Interviewer: Which surface of the target does this antibody cover?

Designer: It covers a patch made mostly of beta strands on CheW, a purine-binding chemotaxis protein from Clostridia, where hydrophobic side chains lie among charged ones. Every structure and binding effect here is computed by a model rather than measured.

Interviewer: The target sequence is: MSEMNAVIFNLNDQLFGAEASQVFQIIRYQEPSKMPKMPRFIEGIINYRDTVLPVINLAKRFDLGDMDITKKTKILVTKLGEKYAGFIVSDVMEIMRFEEDEVEMAPSAVNVGTASYLRKIGKKGDRLYSIIDLENILNEAERKRLPASVEKA

The starting antibody Fv is: VH: QVQLVQSGAEVKKPGASVKVSCKASGYSFDMVAFHWVRQAPGQGLEWMGRISPHMGYTKYAPRLQDRVTMTRDTSTSTVYMELSSLRSEDTAVYYCARFEGILIVDDPDEDYWGQGTTVTVSS VL: DVVMTQSPLSLPVTLGQPASISCKSSQSVNPKFFYSTLNWFQQRPGQSPRRLIYKISNRDSGVPDRFSGSGSGTDFTLKISRVEAEDVGVYYCMQQDLFSLTFGQGTRLEIK

Here is the predicted structure of the unmutated complex.
């Protein structure tokens, strides 16, 4: 396995990771404006640097319950196909480098009860981190429903 | 008011070790990272490494990784930097600093720096 | 390893006149990623450093608007539109990468 750099975050009390190469920006939570006729885990849109950014609640997406919004709440900005989106997380804990022997591919049995977005397992000391693929959080149909990323005049 | 207060000046002989403390006060000690930066007399700033207080994760500058160790004590809100096998070129002012620059938030909090700790290495 | 080169290293300036400090990096900054950025720091005589500019062009809280940062790729500039006496000190650029930081060698600003 090749080495990996991961952003470590929590959803409520559970730790997850995402490869740093998938995260463009980490910004403070902003209250979204609701969008009609979207899945519950799509909270709405925010204004980010003169562009419209749809935001997804990862705790709701993973069926981990509602997320308490606090001053620690962050949004991970990433690219989904040709569009940008934000992922709401409870807090960002750390950025870790996982060496080649500290990374394993997620076994298929681990995907029972989870979506296909769990790709790798990172091991650091006696801790394991579920590394999710942010680009696979939404399926193609869900991504098409997101507004285009446009610059506001 | 956030403050970073460092331990006092140290005089060491070559080959010894020094451990500098940095106590944070004025807000929660659960910030992402503290940095150590040193400045030799008449010289510029040199980043030595960082530690995440709540996770204990460390990353060191490659030039120093064999000699530097950073630790923390969450119960006293204190981070430590220990430098071993001291040489005369390690004579410097050692700063601890806190800023969210490693985990960039678009509107980061103000940076905070300790007052500096002078370490003198002489034979 | 990243090398940051500042010019000039010494910058005498007349009060009220502009000042400009250049910073060049051996490694390109890609600001679309959270971990790749360029900051500017000020160290006044006898004091600890403080950050002036984060993410290339954003002033920290409490930094006067006469300070501005700009640049892209490997070339960056800090400008002071009208130098004041309190601006005396050493200015450092710093490139941030995912796990490490690299400072430039510093530019000493002095009043003529």
């Amino acid at each position: 396995m090749s080495e990996m750099n991961a952003v470590i975050f929590n959803l409520n009390d559970q730790l997850f990771g995402a490869e740093a190469s998938q995260v463009f920006q980490i910004i403070r939570y902003q209250e979204p404006s609701k969008m009609p006729k979207m899945p519950r885990f799509i909270e709405g849109i925010i204004n980010y640097r003169d562009t419209v950014l749809p935001v997804i609640n990862l705790a709701k997406r993973f069926d981990l319950g509602d997320m308490d919004i606090t001053k620690k709440t962050k949004i991970l900005v990433t690219k989904l196909g040709e569009k940008y989106a934000g992922f709401i997380v409870s807090d960002v804990m750390e950025i870790m480098r996982f060496e080649e022997d500290e990374v394993e591919m997620a076994p298929s049995a681990v995907n029972v009860g989870t979506a296909s977005y769990l790709r790798k397992i990172g091991k650091k000391g006696d801790r394991l981190y579920s590394i999710i693929d942010l680009e696979n959080i939404l399926n193609e149909a869900e991504r098409k429903r997101l507004p285009a990323s446009v610059e506001k005049a | 008011q956030v403050q970073l207060v460092q331990s006092g000046a140290e005089v060491k002989k070559p080959g010894a070790s020094v451990k500098v403390s940095c106590k944070a006060s004025g807000y929660s000690f659960d910030m992402v990272a503290f940095h150590w930066v040193r400045q030799a007399p008449g010289q510029g700033l040199e980043w030595m490494g960082r530690i995440s207080p709540h996770m204990g994760y460390t990353k060191y500058a490659p030039r120093l990784q064999d000699r530097v160790t950073m630790t923390r004590d969450t119960s006293t809100s204190t981070v430590y930097m220990e430098l071993s096998s001291l040489r005369s070129e390690d004579t410097a002012v050692y700063y601890c600093a806190r800023f969210e620059g490693i985990l960039i938030v678009d509107d980061p909090d103000e940076d905070y720096w300790g007052q500096g700790t002078t370490v003198t290495v002489s034979s | 390893d990243v090398v940051m080169t500042q010019s000039p290293l010494s910058l005498p300036v007349t009060l009220g006149q502009p000042a400009s400090i250049s910073c060049k990096s051996s490694q390109s900054v890609n600001p679309k990623f959270f971990y790749s950025t360029l900051n500017w720091f000020q160290q006044r005589p006898g004091q600890s450093p403080r950050r002036l500019i984060y993410k290339i062009s954003n002033r920290d809280s409490g930094v006067p608007d006469r300070f501005s940062g700009s640049g892209s790729g490997t070339d960056f500039t800090l400008k002071i539109s009208r130098v004041e006496a309190e601006d005396v000190g050493v200015y450092y650029c710093m490139q941030q990468d995912l796990f490490s930081l690299t400072f430039g060698q510093g530019t000493r600003l002095e009043i003529k």

How do they meet?

Designer: H: and L: mark the heavy and light chains, target residues have no prefix, and numbering is sequential along each chain. CDR-H2 lies along M93 to R97, acidic residues in CDR-H3 pair with R28 and R49, and the light chain covers the area around N5, F24, Q25 and I95.

Interviewer: What does H:V105L/L:K55W/L:L98Q do?

Designer: It is expected to hurt, so the starting design remains the current lead. H:L105 reaches K74, but L:W55 gives up the lysine's hydrogen bond to Q25, and L:Q98 keeps I95 while losing N5. Hydrogen bonds from H:Y57 and L:P31 also disappear. These losses may outweigh the gains, though no single replacement can be blamed.

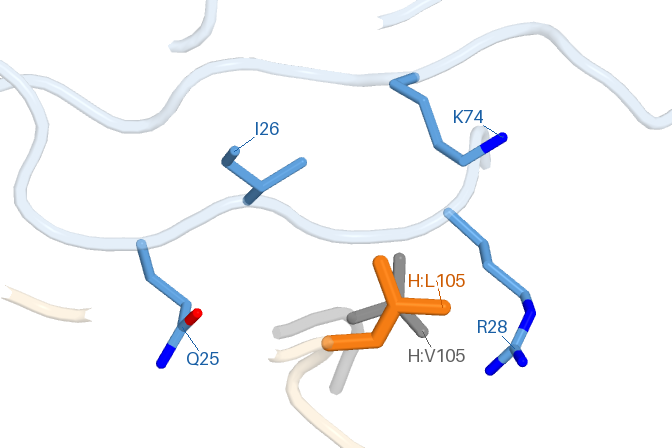
H:V105L is shown with the old side chain in gray, the new one in orange, and target residues Q25, I26, R28 and K74 in blue. In every panel, a dashed line is a polar contact in that particular model; only those that persist from model to model count as bonds in the text.

Interviewer: How about H:I102P/H:P108I?

Designer: The calculation favors this mutant, and it becomes the current lead. The old CDR-H3 residues only graze I95 and R28, and neither new one stays against the target. The pose shifts, however: H:L103 pairs its backbone with that of I26, and H:M31 meets V92, while CDR-L1 loses hydrogen bonds to Q25. Proline restricts the backbone, so relocating it plausibly reshapes the loop.

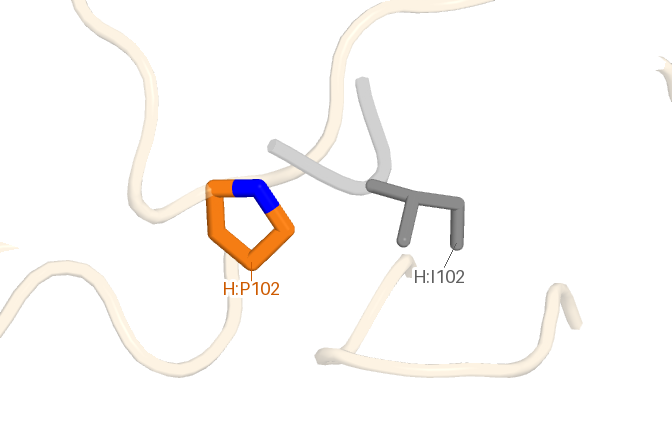
H:I102P is shown with the old binder laid onto the new pose and no target residue near enough to draw.

Interviewer: And L:F99L?

Designer: It is predicted to be neutral and is not kept. The CDR-L3 phenylalanine spans N5, I95, M96 and R97. Leucine retains I95 and R97, which may be enough.

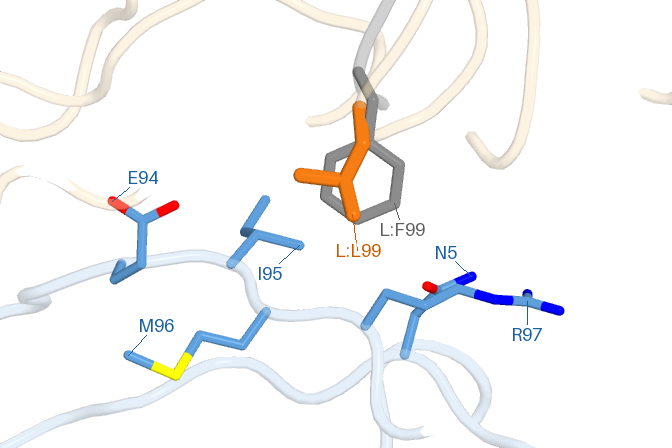
L:F99L appears beside N5, E94, I95, M96 and R97.

Interviewer: What happens with H:Y57S/L:F99H?

Designer: The calculation has no real preference, so the current lead stays. Serine trades the tyrosine's contacts with E94, M96 and the R97 backbone for a hydrogen bond to E94, which loses its bonds to H:R50 and H:S52. Histidine still covers I95 and R97 and hydrogen-bonds to N5. Gains and losses seem to cancel.

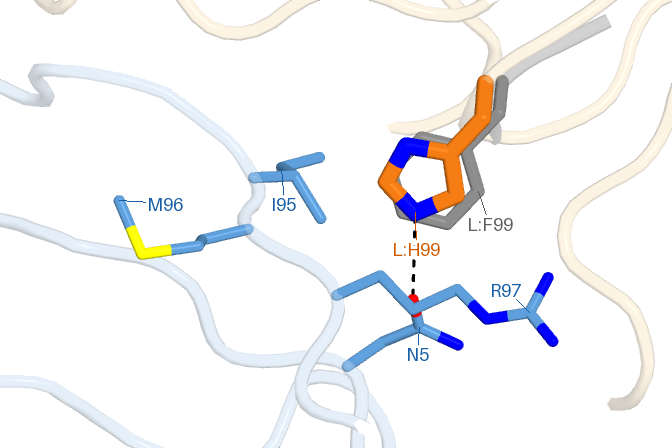
L:F99H is drawn with N5, I95, M96 and R97.

Interviewer: What about H:D106T/L:Y35F?

Designer: This pair is expected neither to help nor to hurt, and is dropped. H:D106 has no lasting partner in the current lead, and threonine only brushes R28. Without the hydroxyl, L:F35 cannot hydrogen-bond to the backbone of A20, S21 and V23, but its ring still rests on A20 and S21. Those bonds appear dispensable.

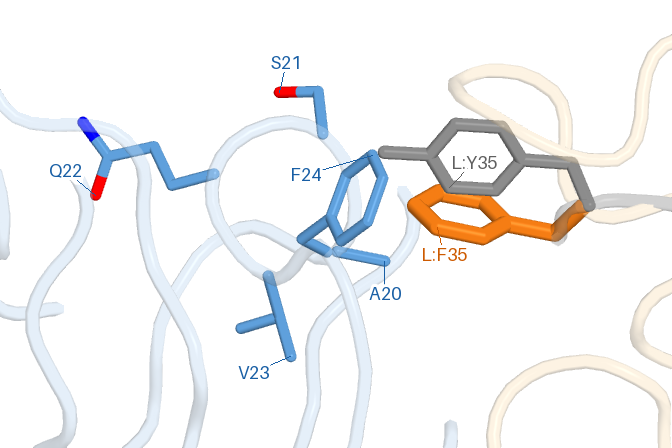
L:Y35F is shown near A20, S21, Q22, V23 and F24.

Interviewer: How does H:V105H fare?

Designer: It comes out about level and is not adopted. Like valine, histidine touches Q25 and pairs with the I26 backbone. It exchanges I27 for Y48 and R49, hydrogen-bonding to the latter, without any predicted benefit.

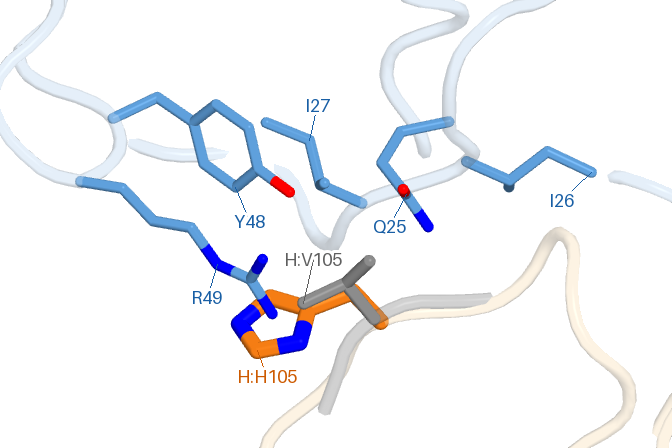
H:V105H appears with Q25, I26, I27, Y48 and R49.

Interviewer: And L:F34G?

Designer: Little change is expected, and the current lead stands. Glycine loses the ring's contact with F24. This phenylalanine touches a broad hydrophobic patch in the starting design but only F24 in the shifted pose, which may explain why it can go.

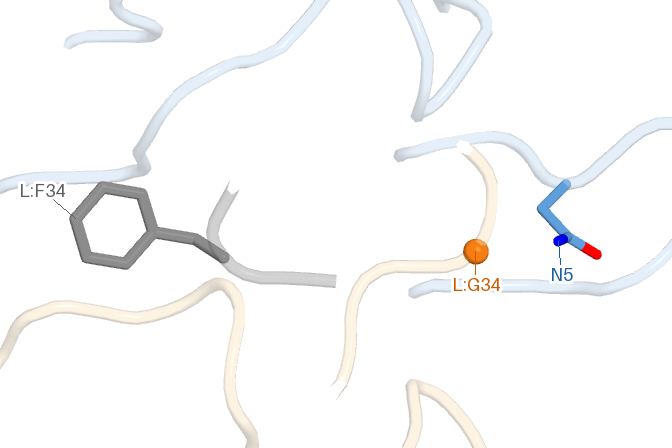
L:F34G is shown near N5, with the old binder laid onto the new pose.

Interviewer: What does H:S52N do?

Designer: It is strongly disfavored by the calculation and is discarded. The CDR-H2 serine hydrogen-bonds to E94. Asparagine does too, and adds a bond to the M93 backbone, but H:M55 loses E94 and L:Y35 loses contacts at A20 and S21. The larger side chain may disturb how the binder sits, despite its local gains.

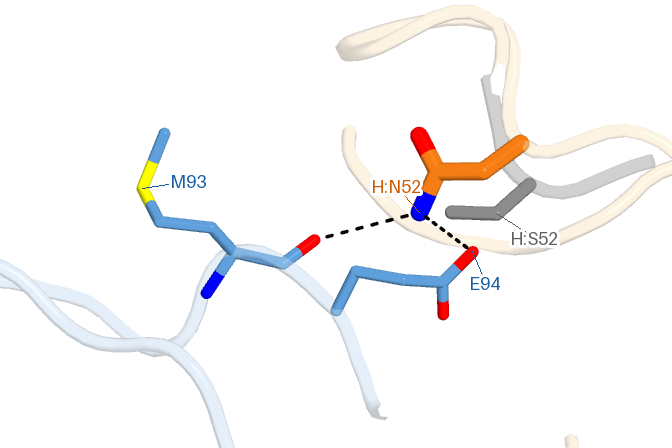
H:S52N is drawn beside M93 and E94.

Interviewer: How about H:E100R/H:V105W?

Designer: The calculation is indifferent, so neither is kept. Position H:100 has no stable partner here with either charge. Tryptophan only skims Q25 and I26, losing the valine's I27 contact and backbone pairing. The contacts do not explain why that costs so little.

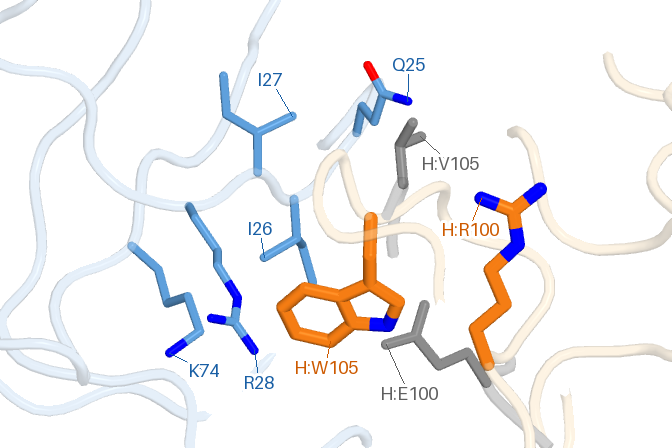
H:E100R/H:V105W is shown with Q25, I26, I27, R28 and K74.

Interviewer: What comes of L:F34L/L:L98F?

Designer: It is expected to hurt badly and is set aside. L:L34 leaves F24 and just grazes Q25. Position L:98 moves from N5 to A20 and I95, while L:Y35 stops resting on A20. Since glycine is tolerated at L:34, crowding by the new ring is a reasonable suspicion, but it is not isolated.

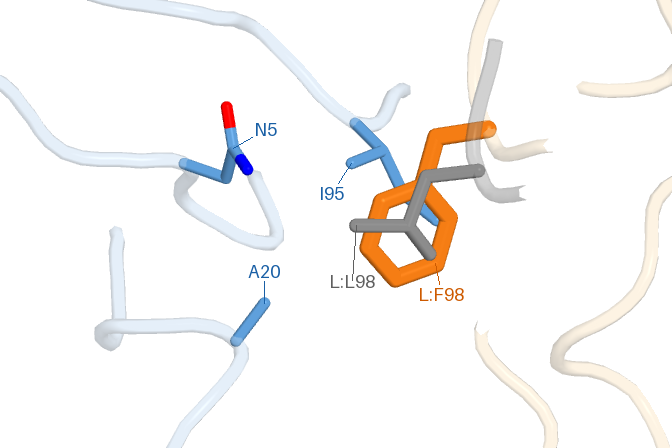
L:L98F appears with N5, A20 and I95.

Interviewer: And H:S52F?

Designer: The calculation disfavors it heavily, so serine stays. The mutant cannot be placed reliably on the target, leaving its contacts unknown. Phenylalanine cannot supply the serine's hydrogen bond to E94, but asparagine keeps that bond and also fares poorly, so limited room is the inference that fits both.

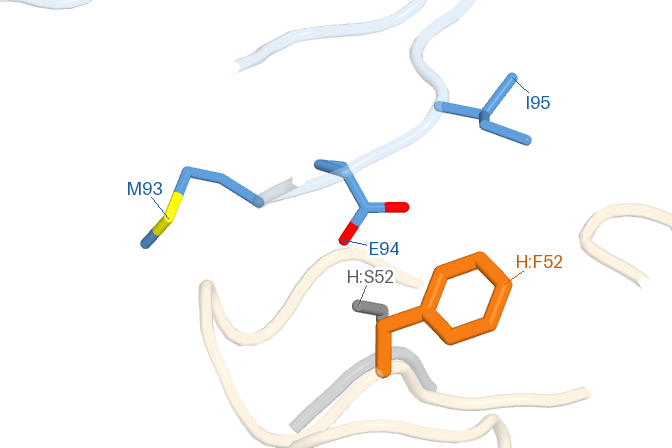
H:S52F is laid onto the earlier design's pose, beside M93, E94 and I95.

Interviewer: What about L:F33Y?

Designer: No real effect is predicted, and it is not carried forward. Neither ring holds a contact with the target, so the added hydroxyl presumably has nothing to engage.

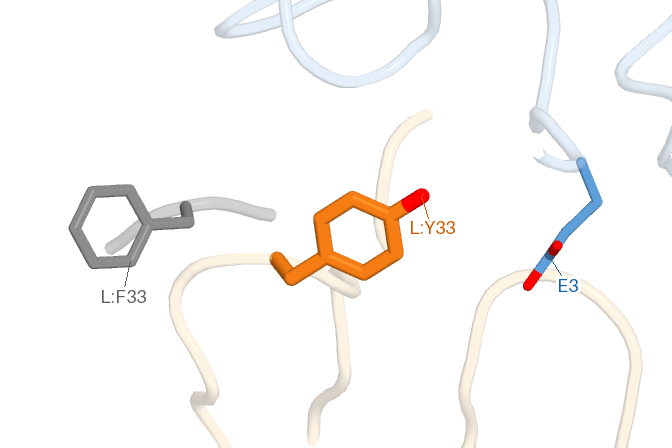
L:F33Y is shown near E3, with the old binder laid onto the new pose.

Interviewer: How does H:G101F fare?

Designer: This replacement is expected to help, and the mutant becomes the current lead. Glycine makes no lasting contact, whereas phenylalanine lies against E94 and I95, probably covering nonpolar surface that was left open. Elsewhere, H:D30 gains a salt bridge with K74 and H:I104 meets I26, although L:Y35 loses contacts at A20 and S21.

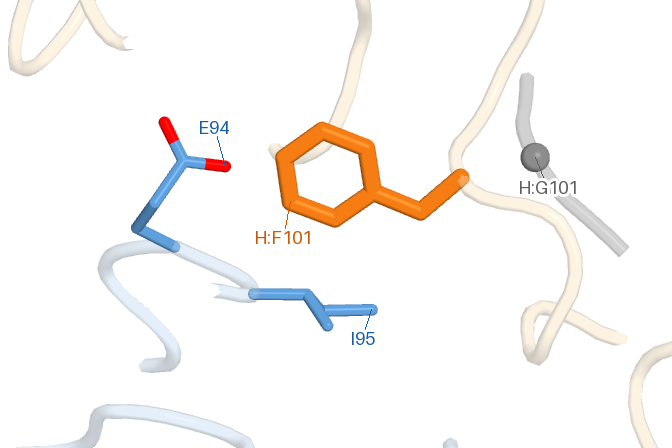
H:G101F is drawn with E94 and I95.

Interviewer: What happens with H:H54S/H:L103M/L:F34V?

Designer: It is favored by the calculation, and all three enter the current lead. Leucine at H:103 touches only I26. Methionine keeps that contact and the backbone pairing while reaching V7, A20, V23 and I95, a hydrophobic patch that plausibly suits its long, flexible chain. H:S54 hydrogen-bonds to the M93 backbone where histidine leaned on that residue, and L:V34 lets go of F24. The credit belongs to the set.

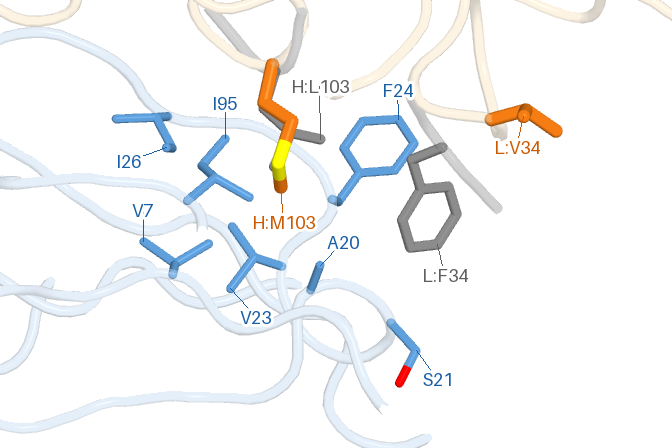
H:L103M/L:F34V appears with V7, A20, V23, F24, I26 and I95.

Interviewer: And H:M55I/H:M103L?

Designer: The pair is expected to hurt greatly, so both methionines stay. Isoleucine keeps E94 and M96 but loses M93 and Y129. Leucine keeps I26 and I95 but loses V7, A20 and V23. These shorter, branched side chains seem to lack the reach, though their separate costs are unknown.

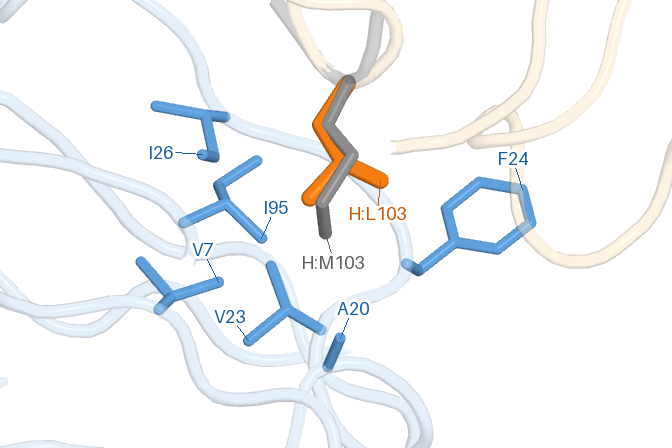
H:M103L is shown among V7, A20, V23, F24, I26 and I95.

Interviewer: What does H:Y57N/L:F99P do?

Designer: The calculation sharply disfavors it, and the current lead is unchanged. Asparagine still touches E94 and M96 but loses the bond to the R97 backbone. Proline keeps only R97, giving up N5, I95 and M96, and the H:D30 salt bridge to K74 also goes. Since the earlier H:Y57S mutant tolerates losing that R97 bond, and both leucine and histidine at L:99 retain I95, proline is the likelier cause, though unproven.

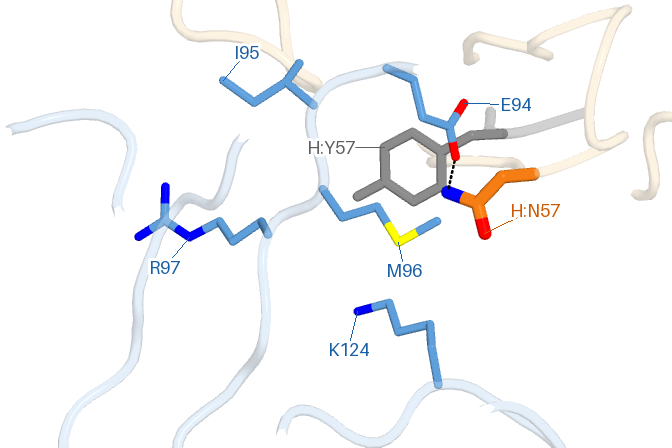
H:Y57N is drawn with E94, I95, M96, R97 and K124.

Interviewer: How about H:V105D?

Designer: It is neither favored nor disfavored, and valine stays. Aspartate preserves the Q25 contact and I26 backbone pairing, adding a hydrogen bond to Y48 and a salt bridge with R49. The cost of taking water away from those groups may offset the new bonds.

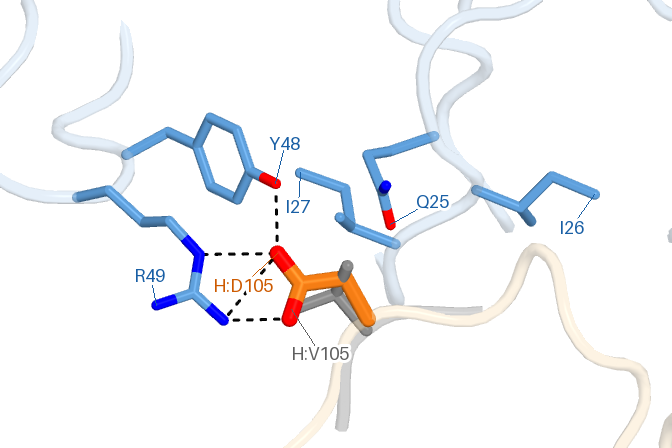
H:V105D appears beside Q25, I26, I27, Y48 and R49.

Interviewer: Which design is best overall?

Designer: The one carrying H:H54S/H:G101F/H:I102P/H:L103M/H:P108I/L:F34V. The calculation favors it far above the start, and its interface is confidently predicted.

Its sequence is: VH: QVQLVQSGAEVKKPGASVKVSCKASGYSFDMVAFHWVRQAPGQGLEWMGRISPSMGYTKYAPRLQDRVTMTRDTSTSTVYMELSSLRSEDTAVYYCARFEFPMIVDDIDEDYWGQGTTVTVSS VL: DVVMTQSPLSLPVTLGQPASISCKSSQSVNPKFVYSTLNWFQQRPGQSPRRLIYKISNRDSGVPDRFSGSGSGTDFTLKISRVEAEDVGVYYCMQQDLFSLTFGQGTRLEIK

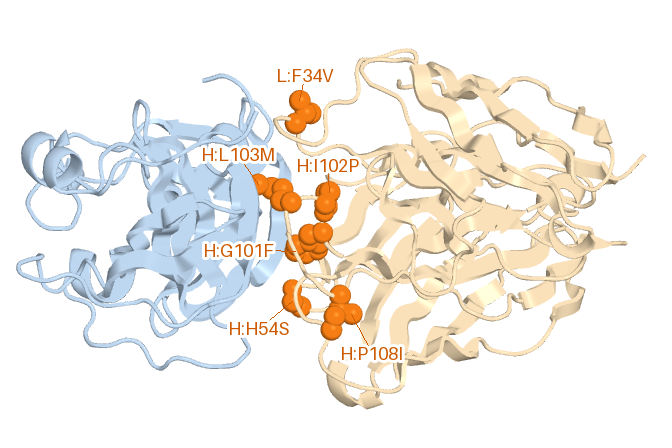
The whole final complex shows the target in pale blue, the binder in pale orange, and side chains that differ from the start as orange spheres.

Interviewer: So what does this target want from a binder?

Designer: The predictions favor hydrophobic cover from CDR-H3: an aromatic ring at H:101 against E94 and I95, and a long, flexible side chain at H:103 reaching V7, A20 and V23. That loop pairs its backbone with I26, in a pose that arrives with proline at H:102 and isoleucine at H:108.

Along M93 to R97, the favored design has a small serine at H:52 bonding to E94, serine at H:54, methionine at H:55, and a side chain at L:99 able to cover I95 and R97. Salt bridges surround these contacts, joining H:R50 to E94 and acidic heavy-chain residues to R28 and K74, though their individual worth is not established.

The predictions argue against enlarging H:52 or swapping both methionines for branched residues and, less certainly, against proline at L:99 or phenylalanine at L:98. Positions L:33, L:34 and H:105 tolerate the single replacements tried, and extra polar bonds toward Y48 and R49 bring no predicted gain.